# Shaping a nanobody against a CAT RNA binding domain

The target, a CAT RNA binding domain-containing protein from Lacticaseibacillus paracasei: MKVVKKVYNNNVVLVINEKGHEEIIMGKGIGFNLRAKETFDEAKLSIDKTFVVEDEQSINNLPDILNTIDYSDIELASDIIKQGEKVLGYKCSLDCIIKVTTQK

The starting nanobody: QVQLVETGGGLVQPGGSLKLSCAASGSTDDIVQMGWYRQAPGKQRELVATMIGGTPKISEDSVKGRFTISRDNAKNTVYLQMNSLKPEDTAVYYCNAITLNGEIYSYWGQGTQVTVSS

Co-folded model of the target and the binder:
């Protein structure tokens, strides 16, 4: 169970975990029926990726970025980064995914 | 602003039971979750149980089946029923509330001591 803080679009939602920490969850259509302050069961959603928010500033530009890119580009970037993290031992934050997605 | 008042701690023998209570006051309509943490001497504070909206969750494996979190129908008070208490449950138990009104805020009670000893 998690609490919705903000719905950016049908595919990207900012949530609060059980410890009160912010997370970005991404998945096709997961935001469609969610509303702020609503509790939801993440096991009932098709979540592709979850990112821990380390810094509120890292998500300030997220709405504008999401207006300029398709979710399929984020999926592709995420898949590429997963392989790179495994090979390089590198953790890739939300900022890292955004940079890969927007550089094409 | 949210104030949290914990009650129900104390000294109990192994195998005994205690019921902790946390009453919230102030801006309680903004509360989205309440929970219980505990901290034993020399250890990090750990999440024990959470009431998320109206859904209980026990987060610590060592207390599953022994501890239950519940809420008063008025939504401003949560309880931690602790059964079959063991010496390793000895800790200060803290109530926590998370509010959401544009921003997330975390509020803590002063803590209540639970001591399990013969």
């Amino acid at each position: 169970m998690k609490v919705v803080k903000k719905v950016y679009n049908n595919n990207v939602v900012l949530v609060i975990n059980e410890k009160g920490h912010e997370e970005i969850i991404m998945g096709k259509g997961i935001g469609f029926n969610l509303r702020a302050k609503e509790t939801f069961d993440e096991a009932k959603l098709s979540i592709d990726k979850t990112f821990v928010v380390e810094d509120e500033q890292s998500i300030n530009n997220l709405p504008d970025i999401l207006n300029t890119i398709d979710y399929s580009d984020i999926e592709l970037a995420s898949d590429i980064i997963k392989q790179g993290e495994k090979v390089l031992g590198y953790k890739c934050s939300l900022d890292c995914i955004i940079k890969v997605t927007t550089q094409k | 602003q949210v104030q949290l008042v914990e009650t129900g701690g104390g000294l109990v023998q192994p195998g005994g039971s205690l019921k902790l209570s946390c009453a919230a006051s102030g801006s309680t309509d903004d509360i989205v979750q309440m929970g219980w943490y505990r901290q034993a001497p020399g250890k990090q504070r750990e999440l024990v149980a959470t009431m998320i909206g109206g859904t209980p969750k026990i987060s610590e494996d060592s207390v599953k089946g022994r501890f239950t979190i519940s809420r008063d129908n008025a939504k401003n008070t949560v309880y931690l029923q602790m059964n079959s208490l063991k010496p390793e449950d000895t800790a200060v138990y803290y109530c926590n509330a998370i509010t959401l009104n544009g921003e997330i805020y975390s509020y803590w009670g002063q803590g209540t001591q639970v001591t399990v000893s013969s």

The site covered the target's strand residues Lys2 to Lys5, Ile16, Asn17, Gly20, Glu22, Lys37 and Thr39, along with Met1, Glu18 and Lys19 in loops and Glu56 in a helix. The nanobody met it with all three CDR loops and some framework.

Every structure and binding effect described here was computed, and none was measured. Numbering is sequential along each chain and follows no antibody scheme. Substituted residues are always the nanobody's, and the residues they touch are the target's.

Round 1. Asp29Thr+Leu100Pro changed CDR1 and CDR3. Asp29 had only grazed Lys37, while Leu100 rested against Lys5 and Lys37 and made a backbone hydrogen bond to the latter. The variant was judged likely to bind far less avidly than the starting design. No reliable pose emerged. Proline is shorter than leucine and restricts the backbone, which may have disturbed the loop's fit.

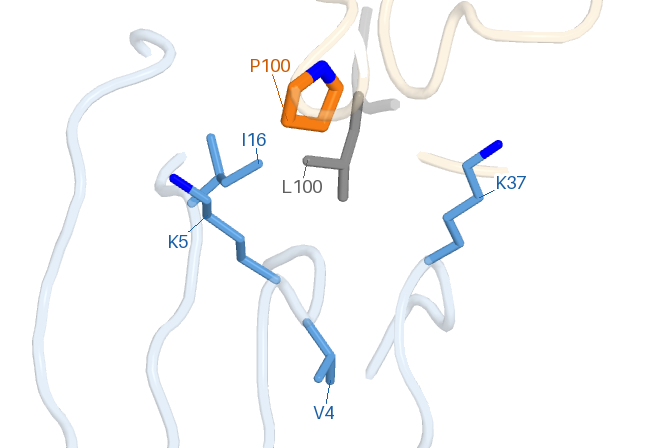
Leu100Pro laid onto the earlier pose near target Lys5 and Lys37, with the old side chain gray, the new one orange and target residues blue. Dashes in these pictures mark polar contacts in a single prediction; the text goes by what most predictions agree on, which may be fewer bonds.

Round 2. Ile52Tyr+Ile104Gln replaced CDR2's Ile52, which lay against Met1 and Glu18, and CDR3's Ile104, which lay against Lys5, Ile16 and Glu22. Here the pair lowered predicted binding sharply, and the complex could not be modelled with confidence. Tyrosine may have been too bulky, though either change could have been responsible.

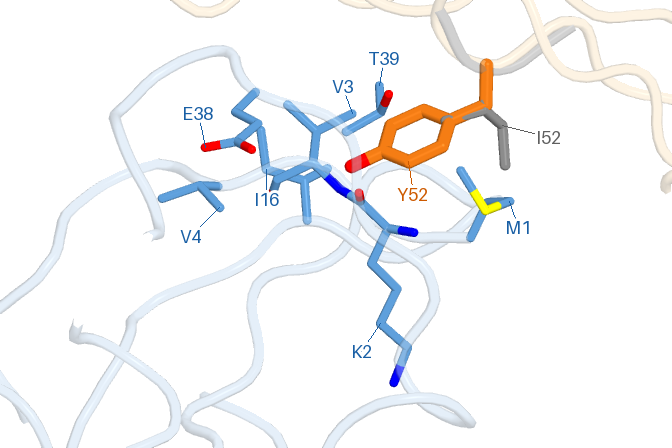
Ile52Tyr laid onto the earlier pose near target Met1, Val3 and Thr39.

Round 3. Lys57Thr+Ile104His removed a CDR2 salt bridge to Glu18 and the isoleucine touching Lys5, Ile16 and Glu22. With this pair, the modelled association improved, and the variant became the current lead. Thr57 hardly reached Glu18, but His104 stayed against Ile16 and Glu22 while hydrogen bonding to Lys5 and the Gly20 backbone. Nearby, the nanobody's Leu100 gained contact with Ile16, and its Glu103 formed a salt bridge with Lys5. A ring that can both pack and hydrogen bond plausibly suited this mixed patch, although neither substitution was tested alone.

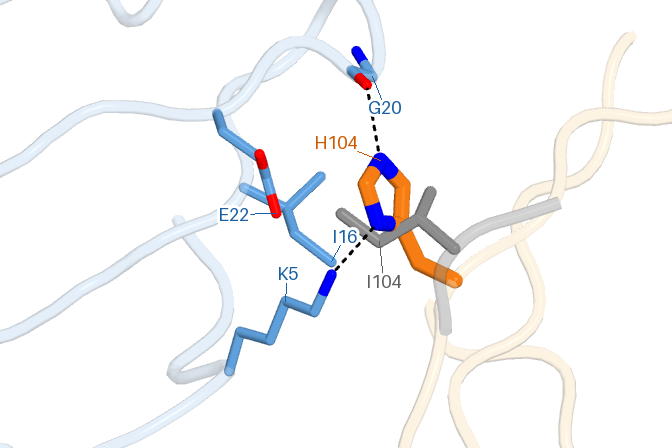
Ile104His beside target Lys5, Ile16, Gly20 and Glu22.

Round 4. Ile52Glu+His104Glu put acids in place of Ile52, now touching Met1, Glu18 and Thr39, and of the histidine bonded to Lys5 and Gly20. The predictions suggested that this variant might well bind far less tightly than the current lead. It found no convincing pose, perhaps because the new carboxylates faced the target's Glu18 and Glu22.

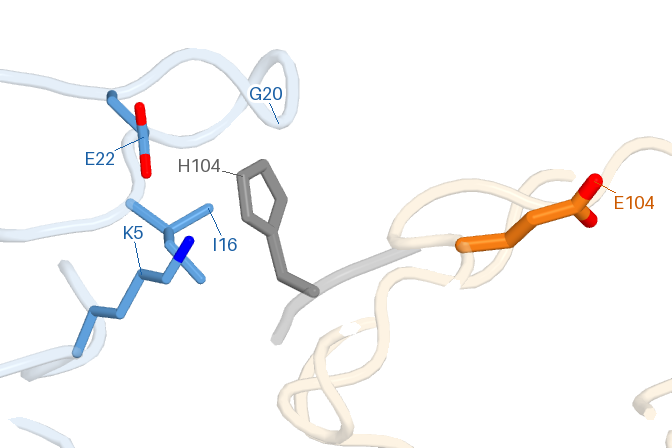
His104Glu laid onto the earlier pose near target Lys5, Ile16 and Glu22.

Round 5. Gln33Asp+Thr55Ile altered CDR1's Gln33, hydrogen bonded to the backbone of Asn17 and Glu18, and CDR2's Thr55, which leaned on Met1. The variant was predicted to be a much weaker binder than the current lead, with no dependable placement. Aspartate may have been repelled by the target's Glu18, while the effect of Ile55 remained unknown.

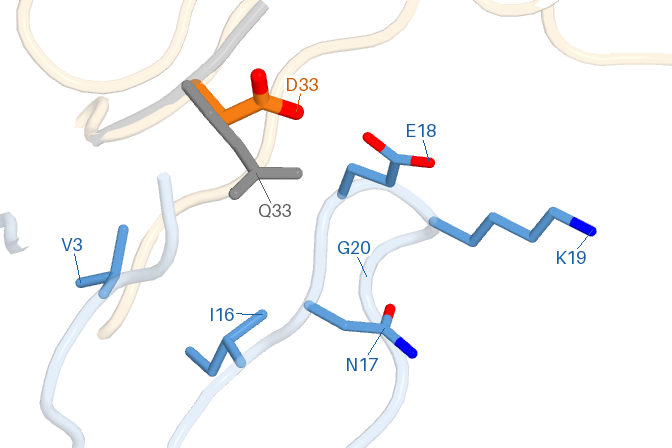
Gln33Asp laid onto the earlier pose near target Asn17 and Glu18.

Round 6. Leu100Phe+Glu103Leu changed two CDR3 residues. Leu100 had nestled against Lys5, Ile16 and Lys37, and Glu103 had paired with Lys5 while sitting near the like-charged Glu56. This variant was expected to bind far less avidly than the current lead, and its pose was unresolved. A rigid ring may have fitted poorly, and losing the salt bridge may have outweighed any relief from repulsion.

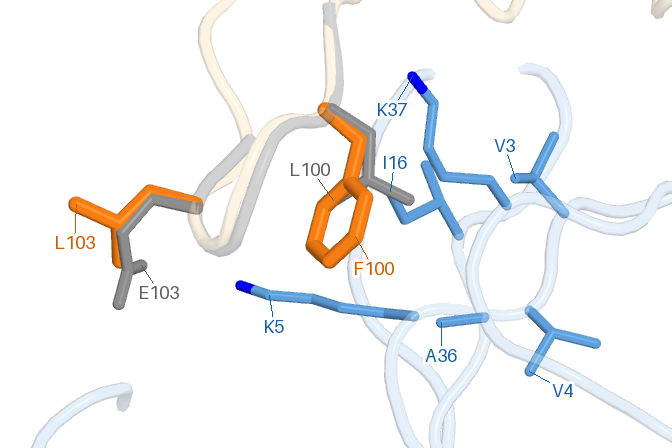
Leu100Phe+Glu103Leu laid onto the earlier pose near target Lys5, Ile16 and Lys37.

Round 7. Asp29Gln+Gly102Asn replaced residues that brushed Lys37 and Lys5, respectively. Here predicted binding held about steady, and the current lead stayed. Gln29 made no lasting contact, and Asn102, in CDR3, still only skimmed Lys5. Both apparently sat at the rim, where these neutral polar groups made little difference.

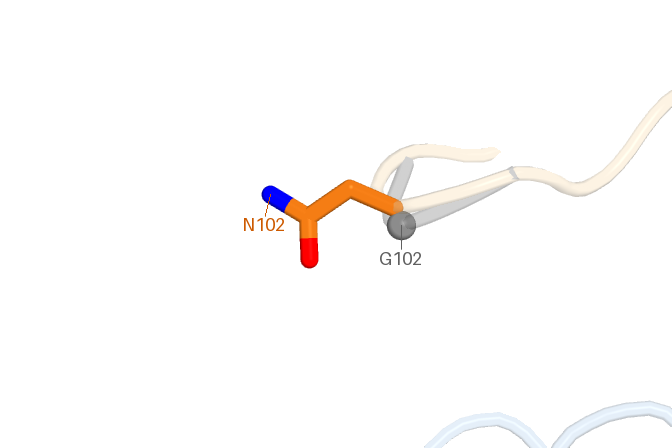
Gly102Asn, with no target residue close enough to be drawn.

Round 8. Gly53Tyr+Leu100Gln exchanged a CDR2 glycine in faint contact with Thr39 and the leucine against Lys5, Ile16 and Lys37. With these changes, the computed association deteriorated greatly, leaving no trustworthy pose. Tyrosine may have crowded Thr39, and glutamine was probably a poor match for Ile16 and the hydrocarbon stems of the lysines.

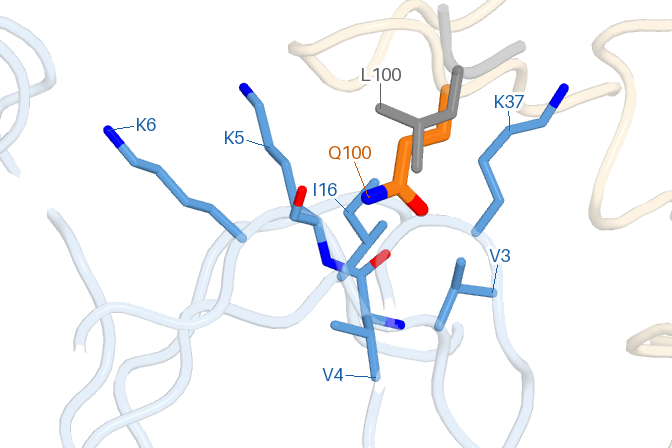
Leu100Gln laid onto the earlier pose near target Lys5, Ile16 and Lys37.

Round 9. Asp29Lys+Gln33His changed the aspartate at the edge of Lys37 and the glutamine bonded to the Asn17 and Glu18 backbone. As modelled, the variant might well bind far less tightly than the current lead, and it could not be placed reliably. Lys29 could have repelled the target's Lys37, or histidine's ring could have fitted badly at position 33.

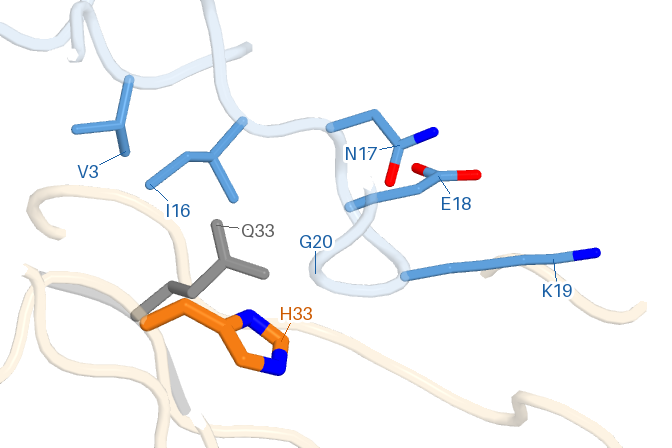
Gln33His laid onto the earlier pose near target Val3, Asn17 and Glu18.

Round 10. Ile52Thr+Gly53Ala altered neighbours in CDR2, the first touching Met1, Glu18 and Thr39 and the second just reaching Thr39. The variant was computed to be a weaker binder than the current lead. Ala53 settled against Thr39, but Thr52 only grazed Met1, Val3 and Thr39. The nanobody's Gln33 and Tyr37 gained hydrogen bonds to the target backbone, while its Leu47 lost contact with Glu18 and its His104 lost the bond to Gly20. Looser nonpolar packing at position 52 may have cost more than the new contacts returned.

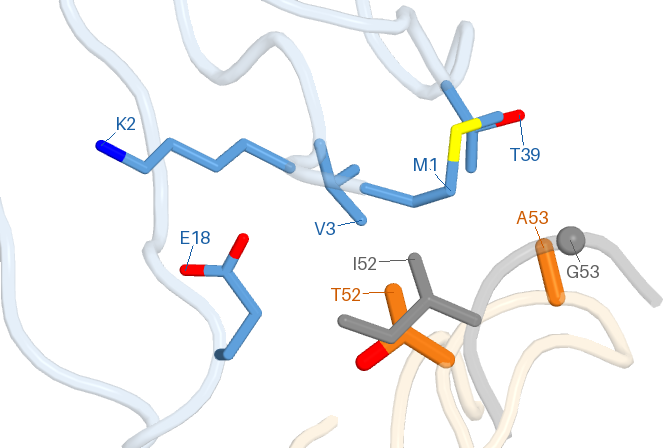
Ile52Thr+Gly53Ala beside target Met1, Val3, Glu18 and Thr39.

Round 11. Thr50Gln+Gly102Arg enlarged CDR2's Thr50, which lay against Glu18, and the glycine skimming Lys5. The variant was judged likely to bind far less avidly than the current lead. No credible pose was found. Glutamine may have been too long beside Glu18, or arginine may have brought positive charge too near Lys5.

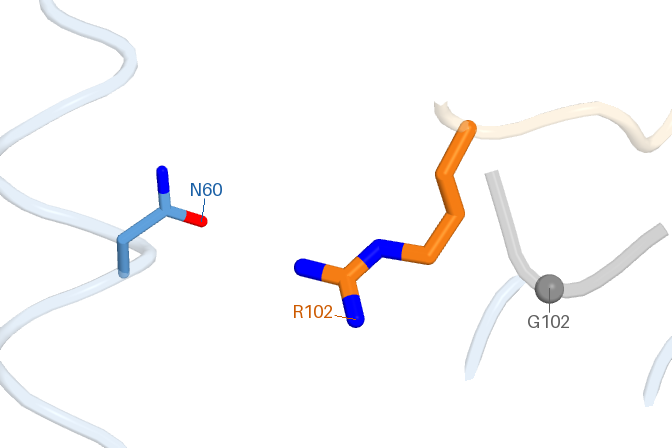
Gly102Arg laid onto the earlier pose near target Asn60.

Round 12. Gln33Ile+Ile52Val replaced the glutamine bonded to the Asn17 and Glu18 backbone and the isoleucine against Met1, Glu18 and Thr39. Here the pair raised predicted binding, and the variant became the current lead. Ile33 gave up the hydrogen bonds and pressed against Val3 and Glu18, while Val52 fitted against Met1, Lys2 and Thr39. Compact, branched hydrocarbon side chains seemed to complement this surface, though their separate contributions were unknown. Valine has nearly the shape of threonine, so the contrast with round 10 hinted that nonpolar character mattered at position 52.

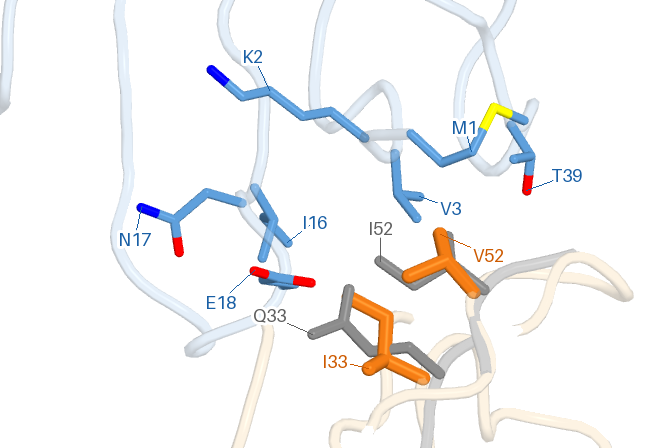
Gln33Ile+Ile52Val beside target Met1, Lys2, Val3, Glu18 and Thr39.

Round 13. Asp29Gly+Leu100Arg removed the aspartate grazing Lys37 and the leucine resting on Lys5, Ile16 and Lys37. With this pair, the modelled association worsened drastically, and no firm pose remained. Placing arginine between two target lysines was the likelier problem.

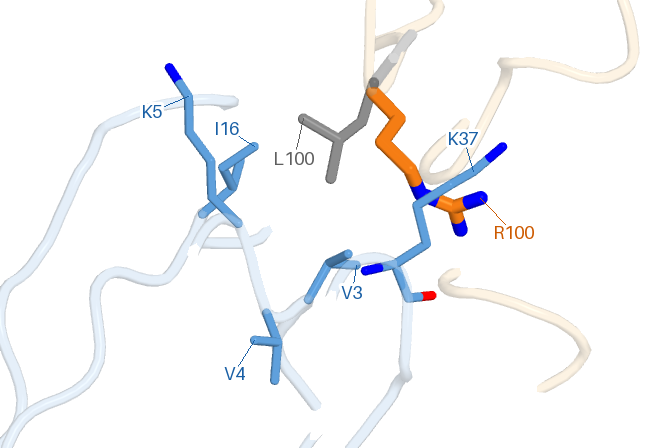
Leu100Arg laid onto the earlier pose near target Lys5, Ile16 and Lys37.

Round 14. Ser59Lys+His104Asn changed a CDR2 serine in light contact with Glu18 and the histidine touching Lys5, Ile16, Gly20 and Glu22. By prediction, the variant might well bind about as tightly as the current lead, which was retained. Lys59 formed a salt bridge with Glu18. Asn104 kept the hydrogen bond to Lys5 and the contact with Ile16, but not those with Gly20 and Glu22. The nanobody also lost Asp30's salt bridge to Lys37 and Leu47's contact with Glu18, so gains and losses may have cancelled.

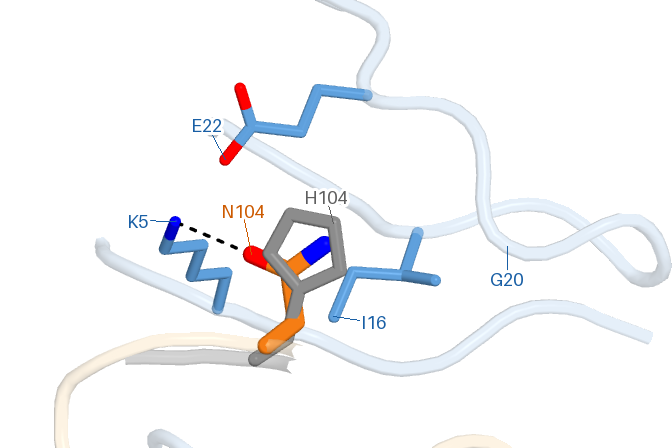
His104Asn beside target Lys5, Ile16, Gly20 and Glu22.

Round 15. Ile33Tyr+Gly53Leu added bulk where isoleucine met Val3 and Glu18 and where glycine approached Thr39. The variant was predicted to be a far weaker binder than the current lead and had no well-defined pose. Either larger side chain could have held the surfaces apart.

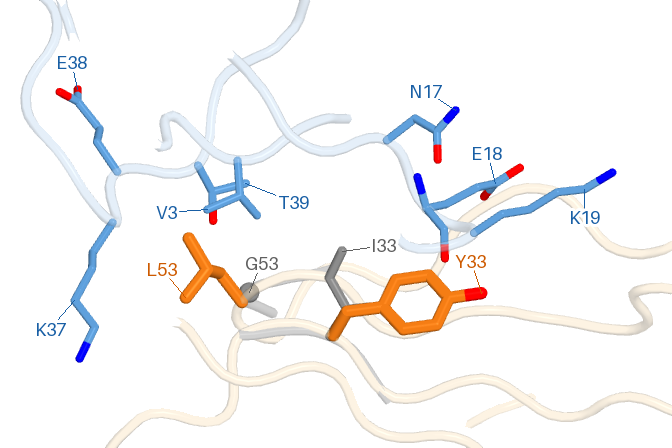
Ile33Tyr+Gly53Leu laid onto the earlier pose near target Val3, Glu18 and Thr39.

Round 16. Ile33Leu+Gly102Arg swapped the isoleucine against Val3 and Glu18 for its isomer and replaced the glycine near Lys5. This variant was expected to bind far less avidly than the current lead, and its placement was uncertain. Arg102, shared with round 11, was the natural suspect, although leucine's different branching may also have mattered.

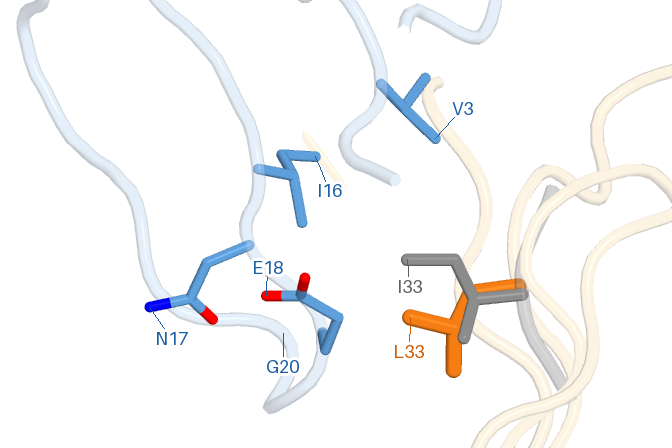
Ile33Leu beside target Val3, Asn17 and Glu18.

The best design overall came from round 12 and carried Gln33Ile+Ile52Val+Lys57Thr+Ile104His. It was predicted to bind far better than the starting nanobody, with moderate confidence in the modelled interface.

Its sequence: QVQLVETGGGLVQPGGSLKLSCAASGSTDDIVIMGWYRQAPGKQRELVATMVGGTPTISEDSVKGRFTISRDNAKNTVYLQMNSLKPEDTAVYYCNAITLNGEHYSYWGQGTQVTVSS

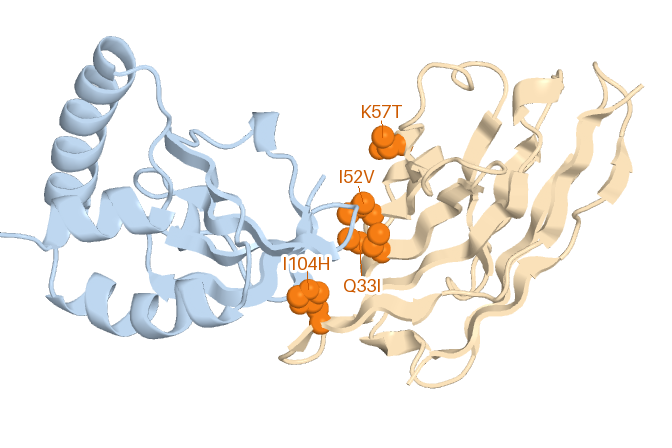
The final complex, with the target pale blue, the nanobody pale orange and side chains that differ from the start as orange spheres.

What did this target want from a binder? Substitutions always came in pairs, so preferences at single positions are inferences. The predictions favored compact nonpolar side chains along the target's first few residues, with the nanobody's Val32 and Ile33 on Val3 and its Val52 and Thr55 on Met1. They also favored leucine at position 100, against the target's Lys5, Ile16 and Lys37, since every variant that replaced it fared far worse.

Polar contacts surrounded this packing. The nanobody's His104 hydrogen bonded to Lys5 and Gly20, and asparagine there was tolerated alongside Lys59. Its Asp30 and Glu103 paired with the target's Lys37 and Lys5. Its Thr50 and framework Leu47 met the target's Glu18, where a salt bridge appeared dispensable.

The predictions argued against acids at nanobody positions 33, 52 and 104, which faced target glutamates, and against arginine at 100 or 102, near target lysines. They also disfavored aromatic rings at 33, 52 and 100, and large side chains in place of Gly53.